# Designing a nanobody against Cse2/CasB

The target is the type I-E CRISPR-associated protein Cse2/CasB from Micrococcaceae.

Target sequence: MTGTTTKSEGGSGMSEIRDSMRELMGEVLARRDTDPRYRAGVARGLDMMTEHYAYPWVLRFVDQEKDKAAYLRAAGLCAAYRDIPQAGKPLGASLRALSLHRSGKKSLDPADPDVIASRLAGLQGQDLENAAATIRRFLDLARGSGVGFDFYRIGRLLSRWGNGFTEASQKVRSTTIGDYYGAWTFDAAGTSNDNPAGELN

Starting nanobody, numbered sequentially rather than by an antibody scheme: QVQLQESGGGLVEAGGSLRLSCLGSGLISDLVLVGWFRQAPGKEREFVASIHIIDGRTNYADSVKGRFTISRDNAKNTVYLQMSSLKPEDTAVYYCAGIDLLIRVVWGQGTQVTVSS

All structures and substitution effects here come from computer predictions, not measurements.

## Contacts across the CDR loops

Step 1. What does I28L+H52L+I99L do to predicted binding? The binder's Ile28 (CDR1) has no steady contact, His52 (CDR2) rests on target Gly178, and Ile99 (CDR3) meets target Pro110, Tyr181 and Trp184.

Result: It enhances predicted binding, and this variant becomes the parent, the design that subsequent steps modify and are compared with. The pose shifts. Leu28 stays uninvolved, Leu52 meets target Thr175, and Leu99 keeps Pro110 and Tyr181 but leaves Trp184. Binder Leu101 loses target Ser174. The leucines may fit better, but the contacts do not clearly explain the gain.

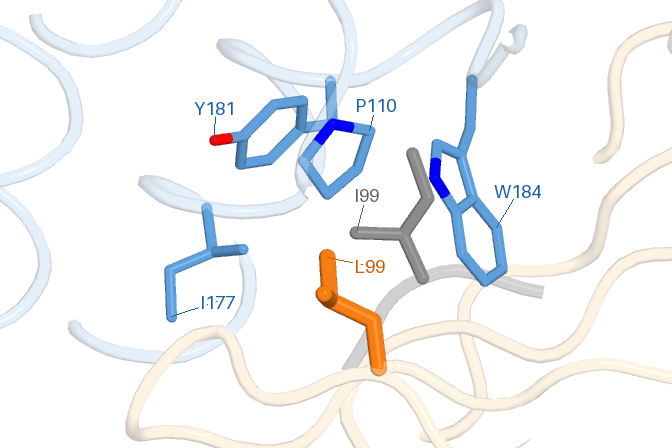
I99L near target Pro110, Tyr181 and Trp184, with the old side chain gray, the new one orange and target residues blue. Each close-up shows one of several predicted models, with close polar atoms joined by dashes; the text goes by what most predictions agree on, which may be fewer bonds.

Step 2. Does V34T+T58N+L101G cost any predicted binding? Binder Val34 (CDR1) has no steady partner, Thr58 (CDR2) grazes target Leu200 and Asn201, and Leu101 (CDR3) lies against target Arg173.

Result: Yes, much predicted binding is lost, and the parent stays. No reliable complex emerges. Glycine removes the side chain lying along Arg173 and may loosen CDR3, though the other substitutions could contribute.

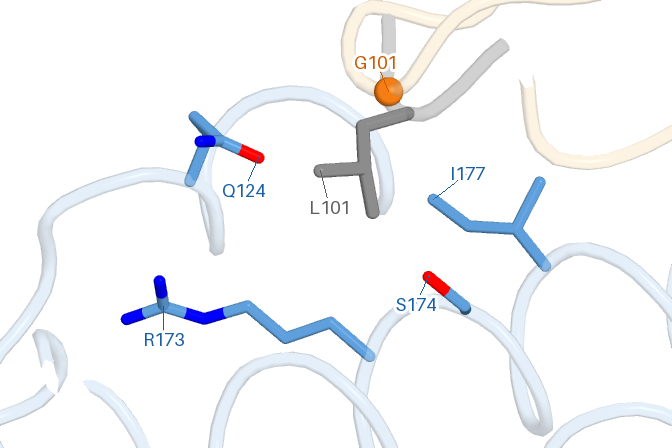
L101G near target Arg173, Ser174 and Ile177.

Step 3. Is predicted binding lower or higher after I53L+N59S+V105A? Binder Ile53 (CDR2) makes no lasting contact, Asn59 (CDR2) hydrogen-bonds to the backbone of target Gly182, and Val105 (CDR3) touches target Pro110.

Result: Higher, and this becomes the parent. Leu53 and Ala105 have no steady partners, while Ser59 bonds to the backbone of target Ala183 and touches Trp184. As the pose shifts, target Trp184 trades binder Leu33 and Phe37 for Leu52 and Arg57. Binder Phe37 reaches target Pro110, and Leu52 leaves target Thr175. The smaller side chains may let the surfaces settle together.

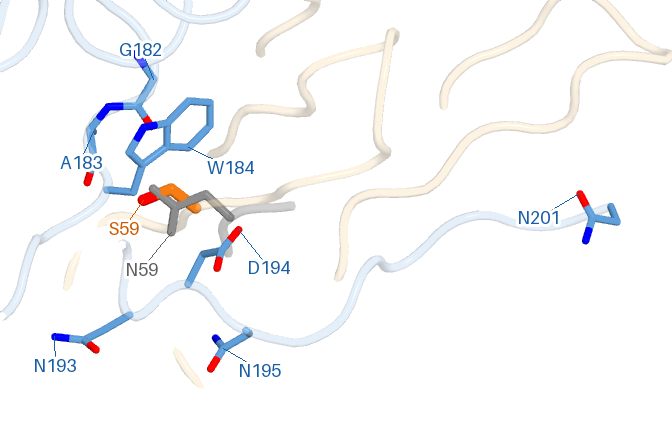
N59S near target Gly182, Ala183 and Trp184.

## CDR3 and the target's helices

Step 4. Should I expect L102F+I103M to bind better or worse than the parent? In the binder's CDR3, Leu102 touches target Gln124, and Ile103 meets target Leu120, Ala121, Gln124 and Ile177.

Result: Better; predicted binding improves, and this becomes the parent. Phe102 keeps Gln124. Met103 leaves it but adds target Ala117, Tyr180 and Tyr181 to its other contacts. Long, flexible methionine plausibly fills this hydrophobic pocket better, although Phe102 may share the credit.

The pose also shifts. Binder framework residue Arg45 reaches target Asp109, while Phe47 gains target Gly182 and a backbone hydrogen bond to Ser107. Binder Leu33, Ser50 and Leu52 lose contacts with target Tyr181, Gly182 and Trp184, respectively.

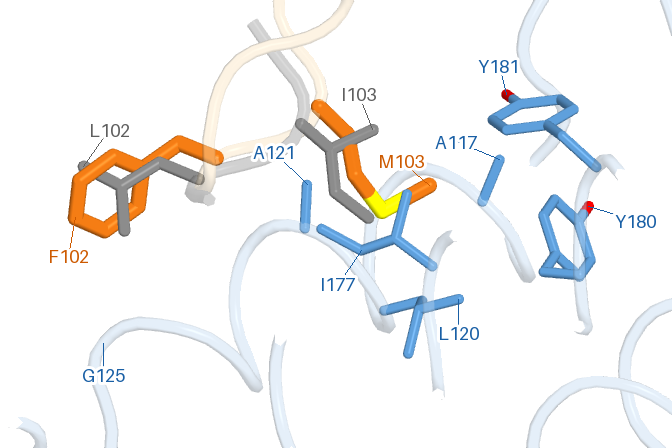
L102F+I103M near target Ala117, Leu120, Ala121, Ile177, Tyr180 and Tyr181.

## CDR2 and its CDR3 neighbors

Step 5. Does L52N+S59T strengthen predicted binding? Binder Leu52 now sits against target Ser174 and Thr175, while Ser59 only brushes target Gly182 and Ala183.

Result: No, predicted binding gets much weaker, and the parent stays. The binder has no dependable placement. Polar asparagine may replace leucine's packing poorly, or branched threonine may crowd its neighbors.

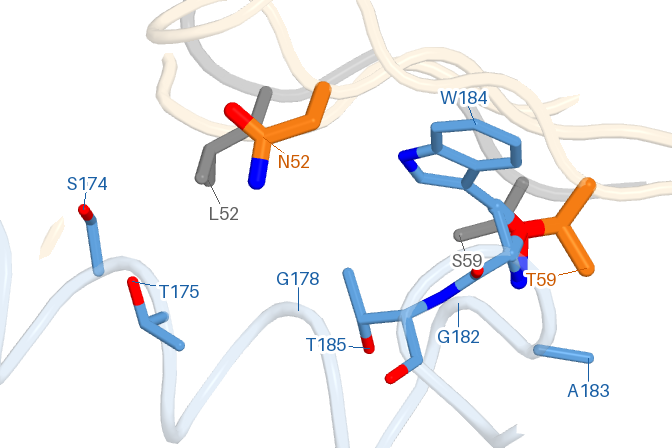
L52N+S59T near target Ser174, Thr175, Gly182 and Ala183.

Step 6. What does L52R+L99W do to predicted binding? Binder Leu52 contacts target Ser174 and Thr175, and Leu99 contacts target Pro110 and Tyr181.

Result: It severely impairs predicted binding, so the parent stays. The pose is uncertain. Arginine brings positive charge near target Lys171, and tryptophan may be too bulky beside Pro110 and Tyr181.

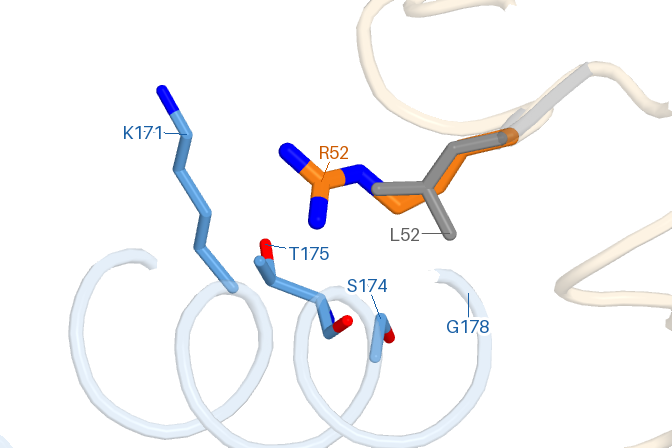
L52R, laid onto the parent's pose, near target Lys171, Ser174 and Thr175.

Step 7. Does L52R+F102L cost any predicted binding? Binder Leu52 rests on target Ser174 and Thr175, and Phe102 on target Gln124.

Result: Yes, the predicted loss is large, and the parent stays. No trustworthy pose appears. Leucine already served at 102 in earlier parents, making Arg52 the likelier cause.

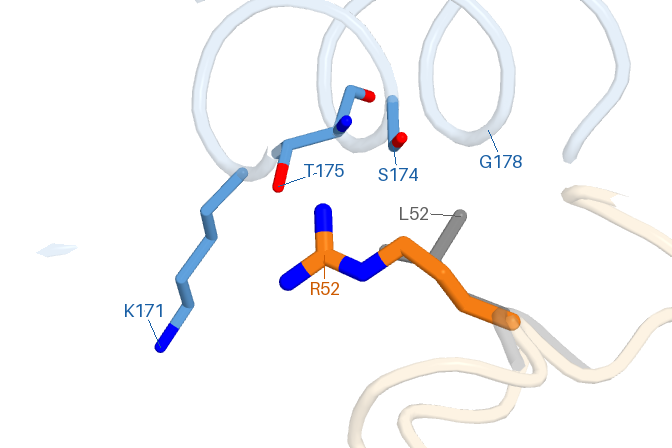
L52R, overlaid on the parent's pose, beside target Ser174, Thr175 and Gly178.

Step 8. Is predicted binding lower or higher after D55S+F102H? Binder Asp55 (CDR2) forms a salt bridge with target Lys171, and Phe102 touches target Gln124.

Result: Far lower, and the parent stays. The binder moves: Ser55 hydrogen-bonds to target Glu23, His102 barely reaches target Gln86, and Ile54 loses target Gln170. Removing the charge pair may release CDR2, though histidine could also contribute.

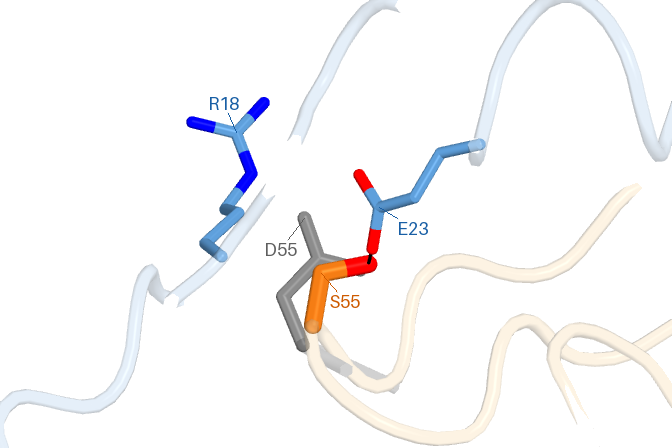
D55S near target Arg18 and Glu23, with the parent laid onto the variant's pose.

Step 9. Should I expect D55Y+R57T+D100R to bind better or worse than the parent? Binder Asp55 and Arg57 form salt bridges with target Lys171 and Asp179, respectively. Binder Asp100 (CDR3) grazes target Ile177.

Result: Much worse in the prediction, so the parent stays. No reliable arrangement is found. Neutral side chains cannot maintain either CDR2 salt bridge, a plausible cause, and the charge reversal at 100 may add to it.

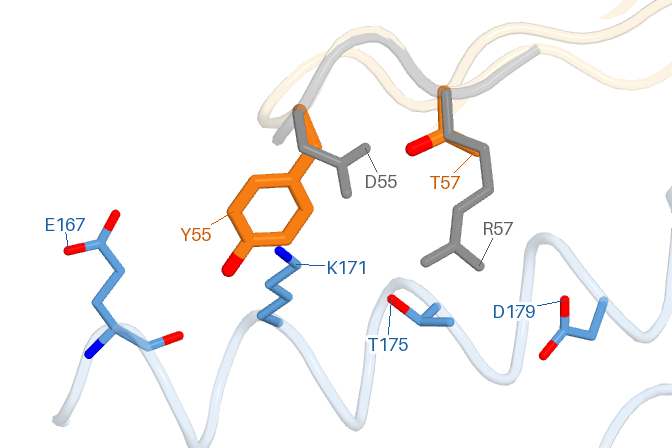
D55Y+R57T, laid onto the parent's pose, near target Lys171 and Asp179.

Step 10. Does L52R+M103V strengthen predicted binding? Binder Leu52 meets target Ser174 and Thr175, while Met103 occupies the target pocket lined by Leu120, Ile177, Tyr180 and Tyr181.

Result: No, predicted binding weakens sharply, and the parent stays. The placement is unresolved. Short valine probably underfills the pocket, but Arg52 is already suspect.

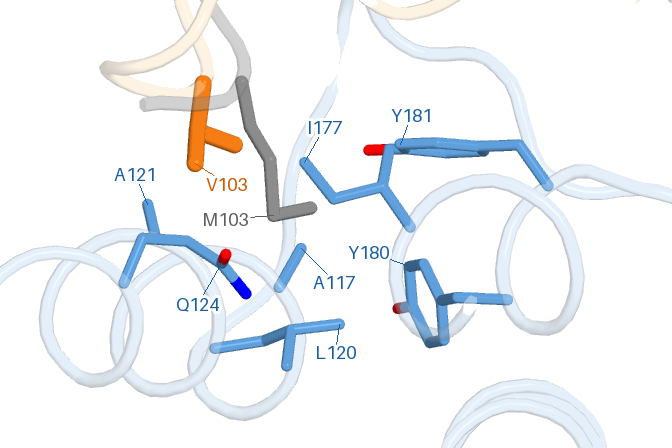
M103V, laid onto the parent's pose, near target Leu120, Ile177, Tyr180 and Tyr181.

## Around target Pro110 and the Lys171–Tyr181 stretch

Step 11. What does D55W+D100I+L101H do to predicted binding? Binder Asp55 pairs with target Lys171, Asp100 skims target Ile177, and Leu101 lies along target Arg173.

Result: It greatly impairs predicted binding, and the parent stays. No convincing complex forms. Tryptophan cannot supply the negative charge, and histidine may suit arginine's hydrocarbon stem less well than leucine does.

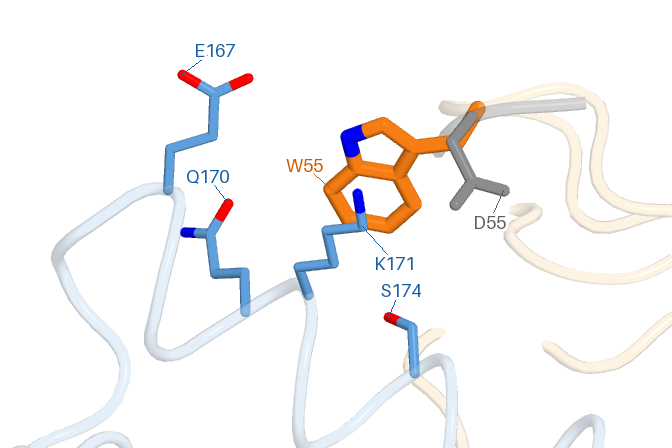
D55W, laid onto the parent's pose, near target Glu167, Gln170 and Lys171.

Step 12. Does L52Y+L99T+F102L cost any predicted binding? Binder Leu52 touches target Ser174 and Thr175, Leu99 touches target Pro110 and Tyr181, and Phe102 touches target Gln124.

Result: Yes, predicted binding falls steeply, and the parent stays. The pose cannot be trusted. Tyrosine may crowd the target helix, while threonine offers less hydrophobic surface to Pro110 and Tyr181.

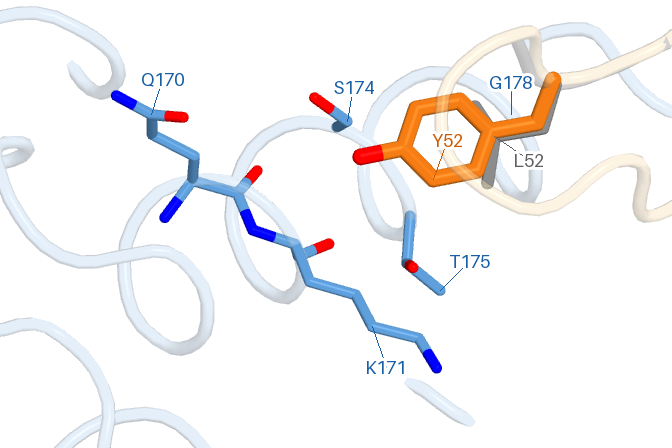
L52Y, laid onto the parent's pose, near target Lys171, Ser174 and Thr175.

Step 13. Is predicted binding lower or higher after L52F+D55N+L101R? Binder Leu52, Asp55 and Leu101 meet one target helix, at Ser174 and Thr175, Lys171, and Arg173, respectively.

Result: Much lower, and the parent stays. No dependable pose results. Asparagine keeps aspartate's shape without its charge, Arg101 may repel target Arg173, and phenylalanine may be too bulky. Their effects cannot be separated.

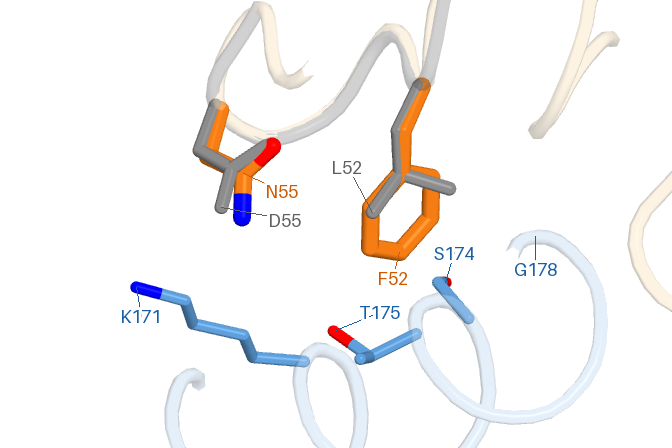
L52F+D55N, laid onto the parent's pose, near target Lys171, Ser174 and Thr175.

Step 14. Should I expect D55W+L99I+M103I to bind better or worse than the parent? Binder Asp55 pairs with target Lys171, Leu99 meets target Pro110 and Tyr181, and Met103 fills the hydrophobic pocket.

Result: Far worse in the prediction, so the parent stays. Trp55 hydrogen-bonds to target Thr175 and touches Asn195. Ile99 keeps both contacts, while Ile103 loses target Ala117 and Tyr180. The missing salt bridge and reduced pocket contact probably outweigh the new interactions.

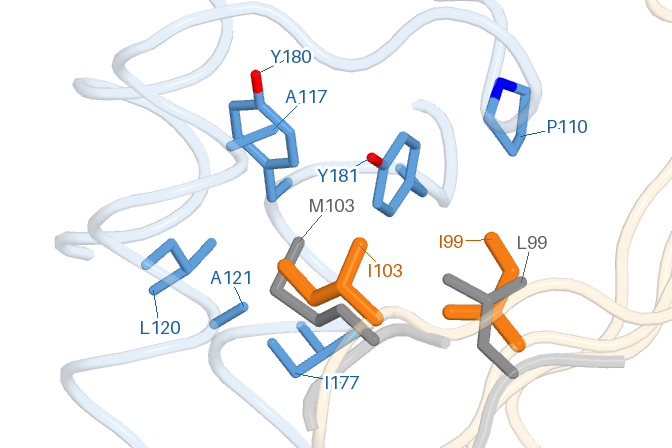
L99I+M103I near target Pro110, Ala117, Tyr180 and Tyr181.

Step 15. Does L33I+L99G+L101F strengthen predicted binding? Binder Leu33 (CDR1) covers target Gly178, Leu99 meets target Pro110 and Tyr181, and Leu101 meets target Arg173.

Result: No, predicted binding gets far weaker, and the parent stays. The complex is uncertain. Glycine probably leaves a gap beside Pro110 and Tyr181, though either other substitution could also disturb the fit.

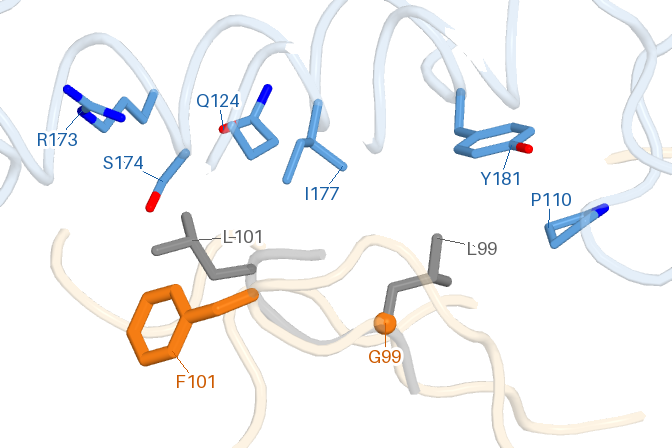
L99G+L101F, laid onto the parent's pose, near target Pro110, Arg173 and Tyr181.

## What this target wants from a binder

The best design comes from step 4 and carries I28L+H52L+I53L+N59S+I99L+L102F+I103M+V105A. It is predicted to bind far better than the start, through a confidently modelled interface.

Its sequence: QVQLQESGGGLVEAGGSLRLSCLGSGLLSDLVLVGWFRQAPGKEREFVASILLIDGRTSYADSVKGRFTISRDNAKNTVYLQMSSLKPEDTAVYYCAGLDLFMRAVWGQGTQVTVSS

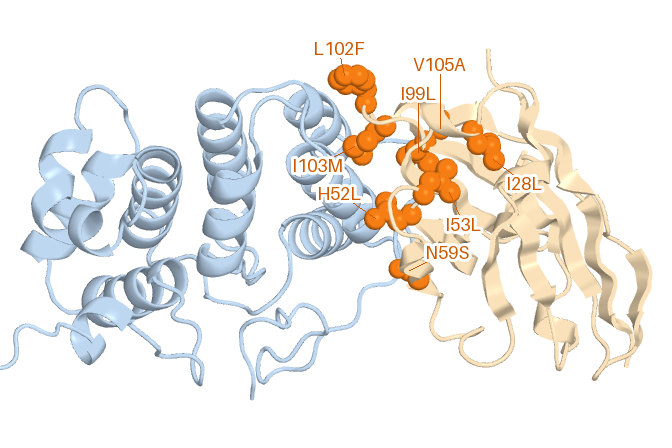
The whole final complex, with the target pale blue, the binder pale orange and side chains that differ from the start as orange spheres.

Every step combines substitutions, so preferences at single positions are inferences.

In CDR3, the predictions favor hydrophobic packing: flexible Met103 in the target's Leu120–Ile177–Tyr180–Tyr181 pocket, Leu99 against Pro110 and Tyr181, Leu101 along Arg173, and Phe102 on Gln124. In CDR2, they favor medium-sized, nonpolar Leu52 against target Ser174 and Thr175, negative Asp55 opposite Lys171, and positive Arg57 opposite Asp179.

Binder Val32, Leu33 and Ile54 add packing along the same target helix. The framework contributes too: Phe37 and Trp107 meet target Pro110, Arg45 pairs with Asp109, and Phe47 contacts Ser107 and Tyr181 through Ala183.

The predictions argue against asparagine, arginine or large aromatics at binder position 52, losing the charge at 55, glycine at 99 or 101, and shorter, branched side chains at 103.